Q: The target is a ribosomal protein eL8/eL30/eS12/Gadd45 domain-containing protein from Gemmatimonadota.

Target sequence: MKKVLSLIGLGYRAGNVSIGVERVRDDLRAGRTYCVVVAEDASTRAHDKAVRLAIARGIPVIRGPSAQVLGAELGKPPVMVVGMRDRGLTDGILSLELEAVRR

Starting nanobody, numbered sequentially: QVQLVETGGGLVQPGGSLKLSCAASGSTFRLYQMGWYRQAPGKQRELVATMNYPGLEYSEDSVKGRFTISRDNAKNTVYLQMNSLKPEDTAVYYCNARPLPRWRTQYWGQGTQVTVSS

Predicted structure:
């Protein structure tokens, strides 16, 4: 999970991360989102508004750490959901998820 | 290459139940986002339910509470339990798979007919 967090942080510094439910929803509707990372303790609202939209559009959804941990990586208060706007970073995140599943 | 085979369709009365099965070939089944779609005559294919790895699920509002998606990774099989069936559920039901990380690639089964009629 720390490597996934590093890629999210890199994406954030490059301006390629949507933060929070409303930004993620906007980017999903615009077709700019390649994957969504949802905090393990994300609220019902985050699931109903952002995660369901991503799944309905066939966008991969990855279970991330707690909202507090995700926020801390971004230098922010707890973050329920982020959207990755870069294909290369997304490919990296999904490859790390595949490695984790093999265990 | 993934091959998907649906079974379990049939004719059922309103209020009845059916359980659809989709057997998948392939060594990485647990890494796939699995889903069920349906297509009624004269309509476009529509999403019914999906199950993401690691078990995040979504169901269309019209079937929520009535249909349940599940998977058995040991058998490379995804299921759709359909309860309280209505005539508007009549359709050909298709199994769908999206492998990680190539999630935009889709594989489809041949479909199984579900008919809900008196």
């Amino acid at each position: 999970m720390k490597k996934v967090l590093s890629l999210i942080g890199l994406g954030y510094r490059a301006g390629n991360v949507s933060i929070g439910v409303e930004r993620v929803r906007d980017d999903l509707r615009a077709g700019r989102t390649y994957c969504v990372v949802v905090a393990e303790d994300a609220s019902t609202r985050a699931h109903d508004k952002a995660v369901r939209l991503a799944i309905a559009r066939g966008i991969p959804v990855i279970r991330g750490p707690s909202a507090q941990v995700l926020g801390a990586e971004l230098g922010k208060p707890p973050v329920m959901v982020v959207g990755m706007r870069d294909r290369g970073l997304t490919d990296g995140i999904l490859s790390l998820e595949l490695e984790a599943v093999r265990r | 290459q993934v091959q998907l085979v649906e079974t379990g369709g049939g004719l059922v009365q309103p209020g009845g139940s059916l359980k659809l099965s989709c057997a998948a070939s392939g060594s990485t089944f647990r890494l796939y986002q699995m889903g069920w779609y349906r297509q009624a005559p004269g309509k476009q294919r529509e999403l019914v339910a999906t199950m993401n790895y690691p078990g995040l699920e979504y169901s269309e509002d019209s079937v929520k509470g009535r249909f349940t998606i599940s998977r058995d990774n040991a058998k490379n099989t995804v299921y759709l339990q359909m309860n309280s069936l209505k005539p508007e559920d009549t359709a050909v039901y298709y199994c769908n798979a999206r492998p990680l990380p190539r999630w935009r690639t889709q594989y489809w089964g041949q479909g199984t007919q579900v008919t809900v009629s008196s």

All structures and binding effects here are computed rather than measured.

The first step substitutes L100->F + W103->I in the binder's CDR3, where neither original residue has reliable contacts. Would you keep this variant or drop it?

A: Drop it; predicted binding suffers. Neither version docks convincingly, so contacts cannot explain why.

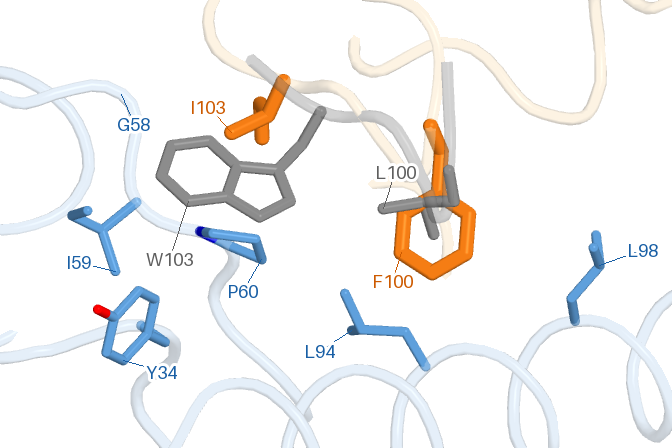
L100->F + W103->I near target Y34, P60 and L94, with old side chains gray, new ones orange and target residues blue. In every panel, a dashed line is a polar contact in that particular model; the text counts only contacts that most of the models share.

Q: In the starting binder's CDR2, N52 and L56 have no established partners. Does N52->F + L56->E strengthen binding?

A: No, predicted binding gets weaker. The pose remains uncertain, and neither substitution can be singled out.

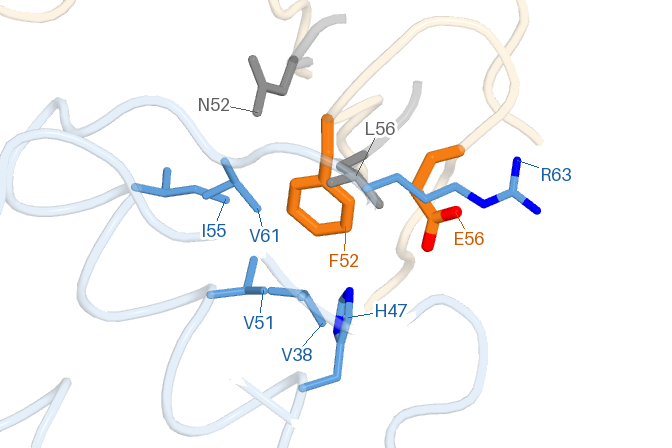
N52->F + L56->E near target H47, V51 and I55.

Q: Is R30->G + R98->G bad news for binding? These binder arginines, in CDR1 and CDR3, have no dependable contacts.

A: Yes, modelled binding suffers. Glycine removes charge and loosens loops, but with the pose still unresolved, the cause is unclear.

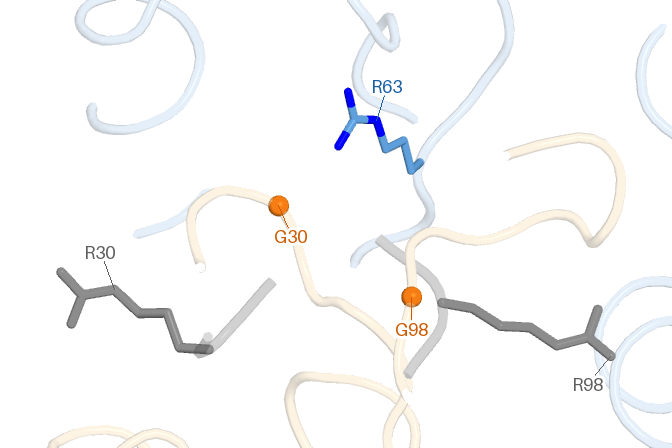
R30->G + R98->G near target R63, with the old binder overlaid on the new pose.

Q: Suppose Y53->I + P54->K were present, replacing CDR2 residues with no settled placement against the target. Would this be a poorer binder?

A: Yes, a predicted poorer one, again without a trustworthy pose. The starting design remains the running best.

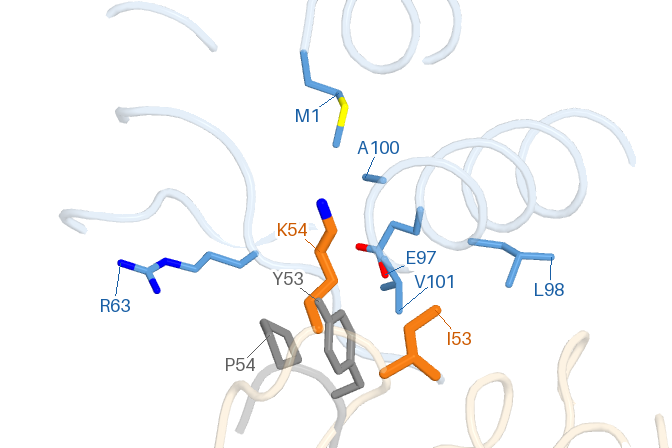
Y53->I + P54->K near target R63, E97 and V101.

Q: What's the verdict on P54->L alone, at that same unplaced proline?

A: Favorable: much stronger predicted binding, making this the running best. A convincing pose emerges, with binder L54 against R63 on a target strand. Leucine probably packs along the arginine's hydrocarbon stem, and losing proline may also free the loop to fit.

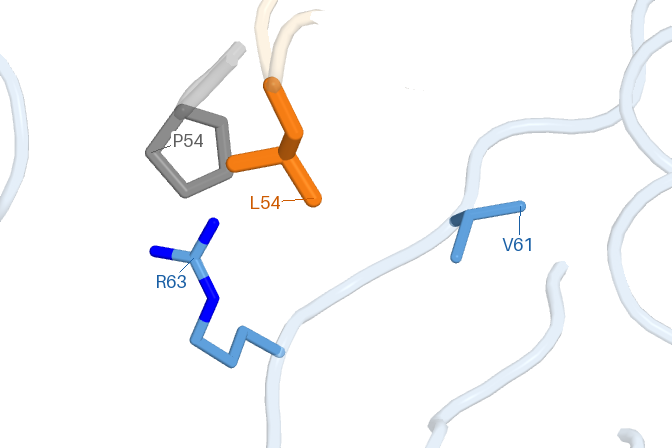
P54->L near target V61 and R63.

Q: What is the expected outcome of L54->A, at the leucine resting on target R63?

A: Probably diminished binding. Alanine makes no lasting contact, which suggests that leucine's reach matters beyond simply replacing proline.

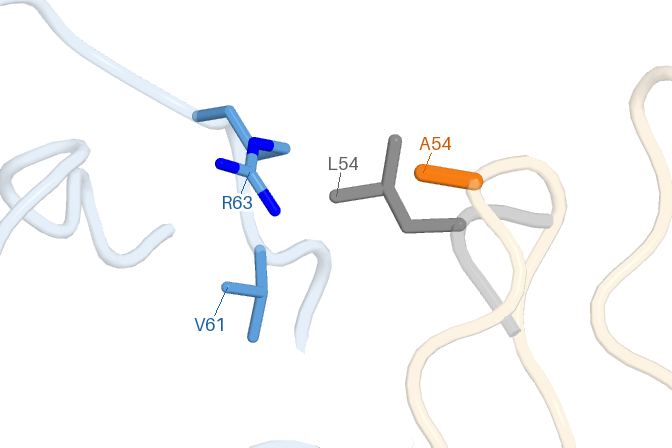
L54->A near target V61 and R63.

Q: Binder R30 grazes target V101 and R102, while Y53 packs against and hydrogen-bonds to target E97. Keep or drop R30->D + Y53->M?

A: Drop it; predicted binding suffers badly, and the pose becomes uncertain. Methionine cannot reproduce tyrosine's hydrogen bond, though the charge reversal at position 30 may also contribute.

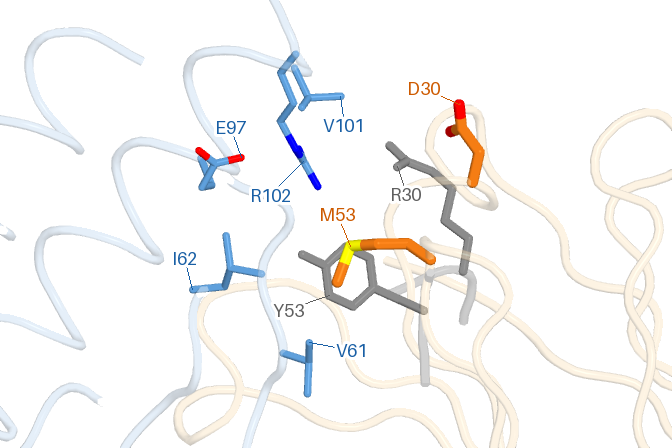
R30->D + Y53->M near target E97, V101 and R102.

Q: Binder N52 lies against I55 on a target helix. Does N52->Q strengthen binding?

A: No, predicted binding gets much weaker. Glutamine still touches target I55, but the pose shifts. Binder Y58 gains contact with I55, and D61 forms a salt bridge with target R52. However, binder Q33 and Y53 lose their hydrogen bonds to the target's I55 backbone and E97, and framework L47 leaves target A56. The longer side chain seems not to fit.

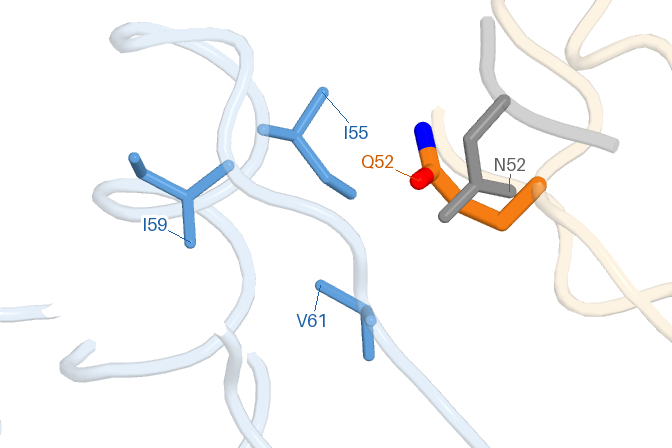
N52->Q near target I55, I59 and V61.

Q: Binder L56 touches target I55, and CDR3's P101 rests on target L94 and L98. Is L56->F + P101->R bad news?

A: No, good news: predicted binding rises, and this becomes the running best. Binder F56 spreads across target H47, V51, I55 and V61, while R101 hydrogen-bonds to target S95, although L100 stops packing against target P60. The ring plausibly covers this largely hydrophobic patch better than leucine, but the two substitutions' contributions cannot be separated.

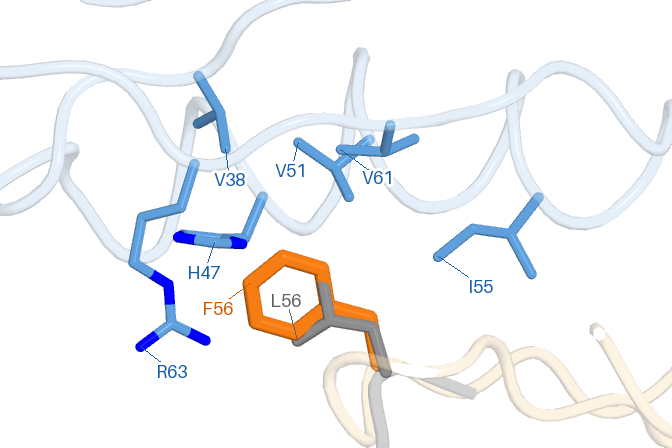
L56->F near target H47, V51, I55 and V61.

Q: Suppose Y53->V + Y58->E were present. Binder Y53 bonds to target E97, and Y58, also in CDR2, lies on target R52 and A56. Would this be a poorer binder?

A: Yes, a far poorer one in the predictions, with no reliable pose. Glutamate might in principle pair with target R52, but losing both rings and the E97 bond probably outweighs that.

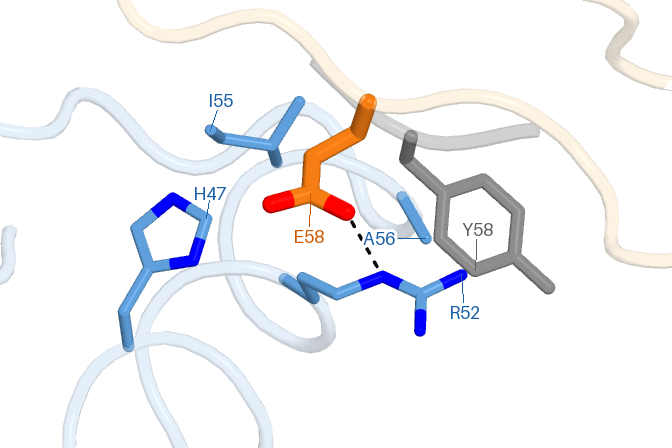
Y58->E near target R52, I55 and A56.

Q: What's the verdict on Y53->H + R104->G? Binder Y53 holds target E97, and CDR3's R104 sits near the like-charged target R87.

A: Unfavorable: weaker predicted binding. Histidine keeps a hydrogen bond to target E97 but packs less, and glycine has no steady partner. Binder R30 gains packing and a backbone hydrogen bond at target V101, and L54 reaches target V61, but W103 leaves target I59 and P60. That loss may matter, though either substitution could be responsible.

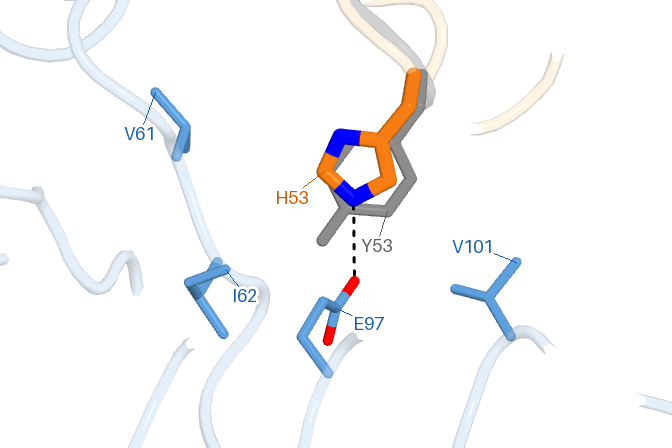
Y53->H near target I62, E97 and V101.

Q: Binder F56 covers target H47, V51, I55 and V61, while L100 only brushes target P60, L94 and E97. What is the expected outcome of F56->Y + L100->S?

A: Probably greatly diminished binding. Tyrosine touches the same residues, and serine just skims target L94, so the contacts explain little. A hydroxyl may be unwelcome in the hydrophobic patch, or leucine may support CDR3's shape.

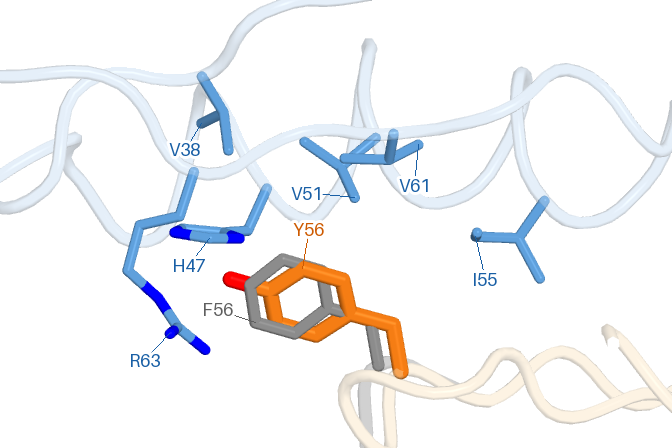
F56->Y near target H47, V51, I55 and V61.

Q: In the running best, binder L54 nestles against target I62 and R63. Keep or drop L54->F?

A: Drop it; predicted binding falls sharply. The ring adds target V61, binder Y53 gains target I62 and V101, and L100 settles on target L94. Yet binder N52 loses target I55, and F56 loses target V61. Phenylalanine apparently crowds its neighbors, where alanine was too short.

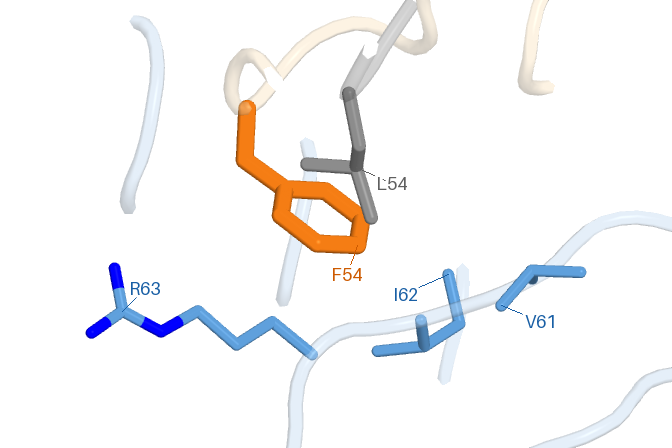
L54->F near target V61, I62 and R63.

Q: Binder R30 now has no steady partner, and N52 touches target I55. Does R30->L + N52->H strengthen binding?

A: No, predicted binding gets much weaker. Histidine keeps target I55 and adds packing and a backbone hydrogen bond at V61, while binder Y32 engages the target's G58 backbone and P60. But binder L30 merely takes over target L98 and V101 from L31, and L47 loses target A56. As with glutamine, extra bulk at position 52 may be disruptive, though it is not isolated here.

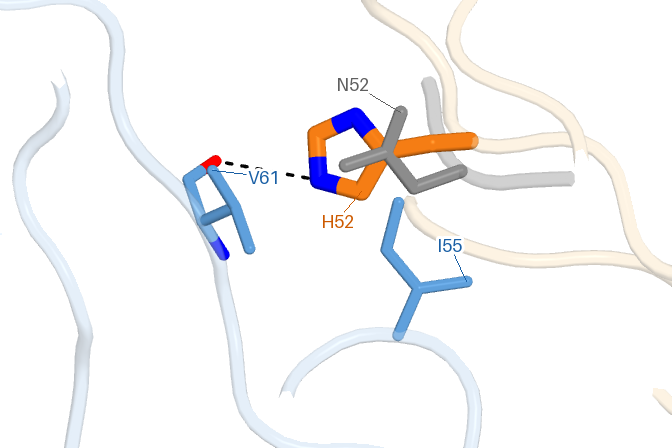
N52->H near target I55 and V61.

Q: Is R104->G alone bad news? That binder arginine lies close to the positive charge of target R87.

A: Yes, predicted binding suffers, despite removing a possible repulsion. Glycine makes no stable contact. Binder L100 gains target L98, and W103 gains target R87 but loses I59. Both glycine variants pull W103 off I59, so the loop may become too flexible to hold it there.

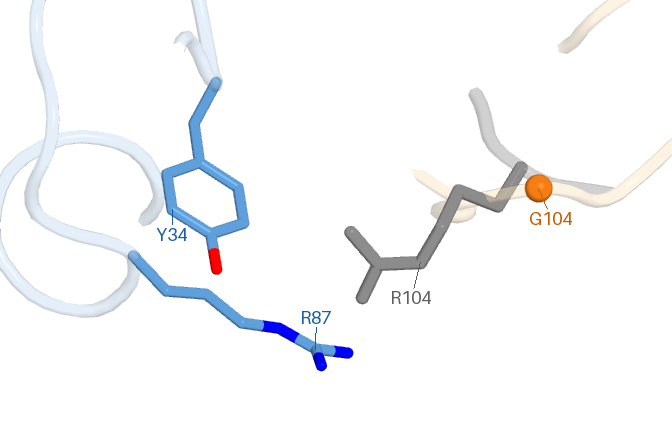
R104->G near target Y34 and R87.

Q: Suppose Y53->V + Y58->F were present, replacing the binder tyrosines on target E97 and on target R52 and A56. Would this be a poorer binder?

A: Yes, a far poorer one, as modelled. Valine touches target L98 instead of E97, and phenylalanine keeps target R52 but trades A56 for I55. Binder Q33's backbone partner switches from target I55 to G58, N52 bonds to the target's V61 backbone, and L54 meets target E97. Binder L31 and L47 lose target V101 and A56. Losing the E97 bond is a plausible cause, although Y58's hydroxyl goes too.

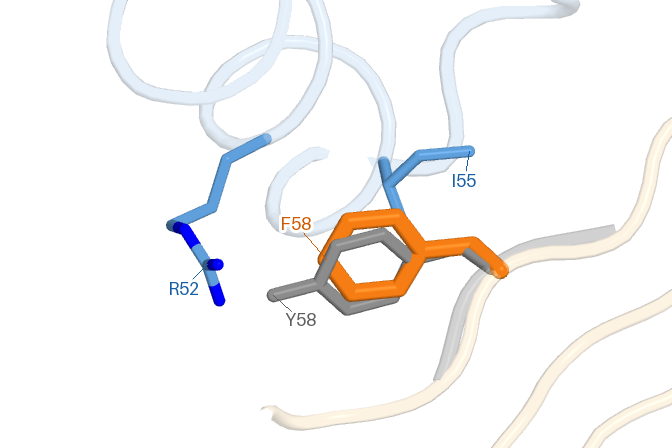
Y58->F near target R52 and I55, with the old binder overlaid on the new pose.

Q: Which design is best overall?

A: The one carrying P54->L + L56->F + P101->R, which has a confidently modelled interface and far better predicted binding than the start.

Its sequence: QVQLVETGGGLVQPGGSLKLSCAASGSTFRLYQMGWYRQAPGKQRELVATMNYLGFEYSEDSVKGRFTISRDNAKNTVYLQMNSLKPEDTAVYYCNARPLRRWRTQYWGQGTQVTVSS

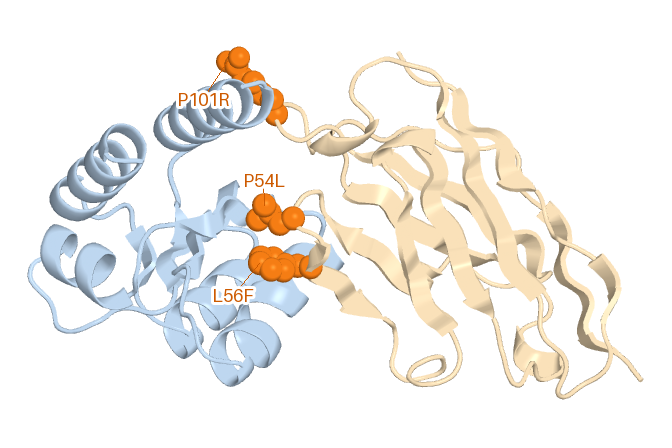
The final complex, with the target pale blue, the binder pale orange and side chains changed from the start as orange spheres.

Q: What does this target want from a binder?

A: The predictions favor a closely fitted CDR2. Binder position 54 suits a medium hydrophobic side chain against target I62 and R63, and position 52 a compact asparagine beside target I55. Phenylalanine at 56 covers the patch around target V51 and I55, while tyrosines at 53 and 58 meet target E97 and R52. Support for those aromatics, and for binder R101 bonding to target S95, comes only from paired substitutions.

Around this core, binder L31 rests on target L98 and V101, Q33 bonds to the target's I55 backbone, L47 meets target A56, and W103 covers target Y34, I59 and P60.

The predictions argue against enlarging binder position 52, alanine or phenylalanine at 54, and glycine at 104. Less certainly, they disfavor replacing Y53 or adding polarity at 56. New contacts that displace existing ones tend to accompany weaker predicted binding.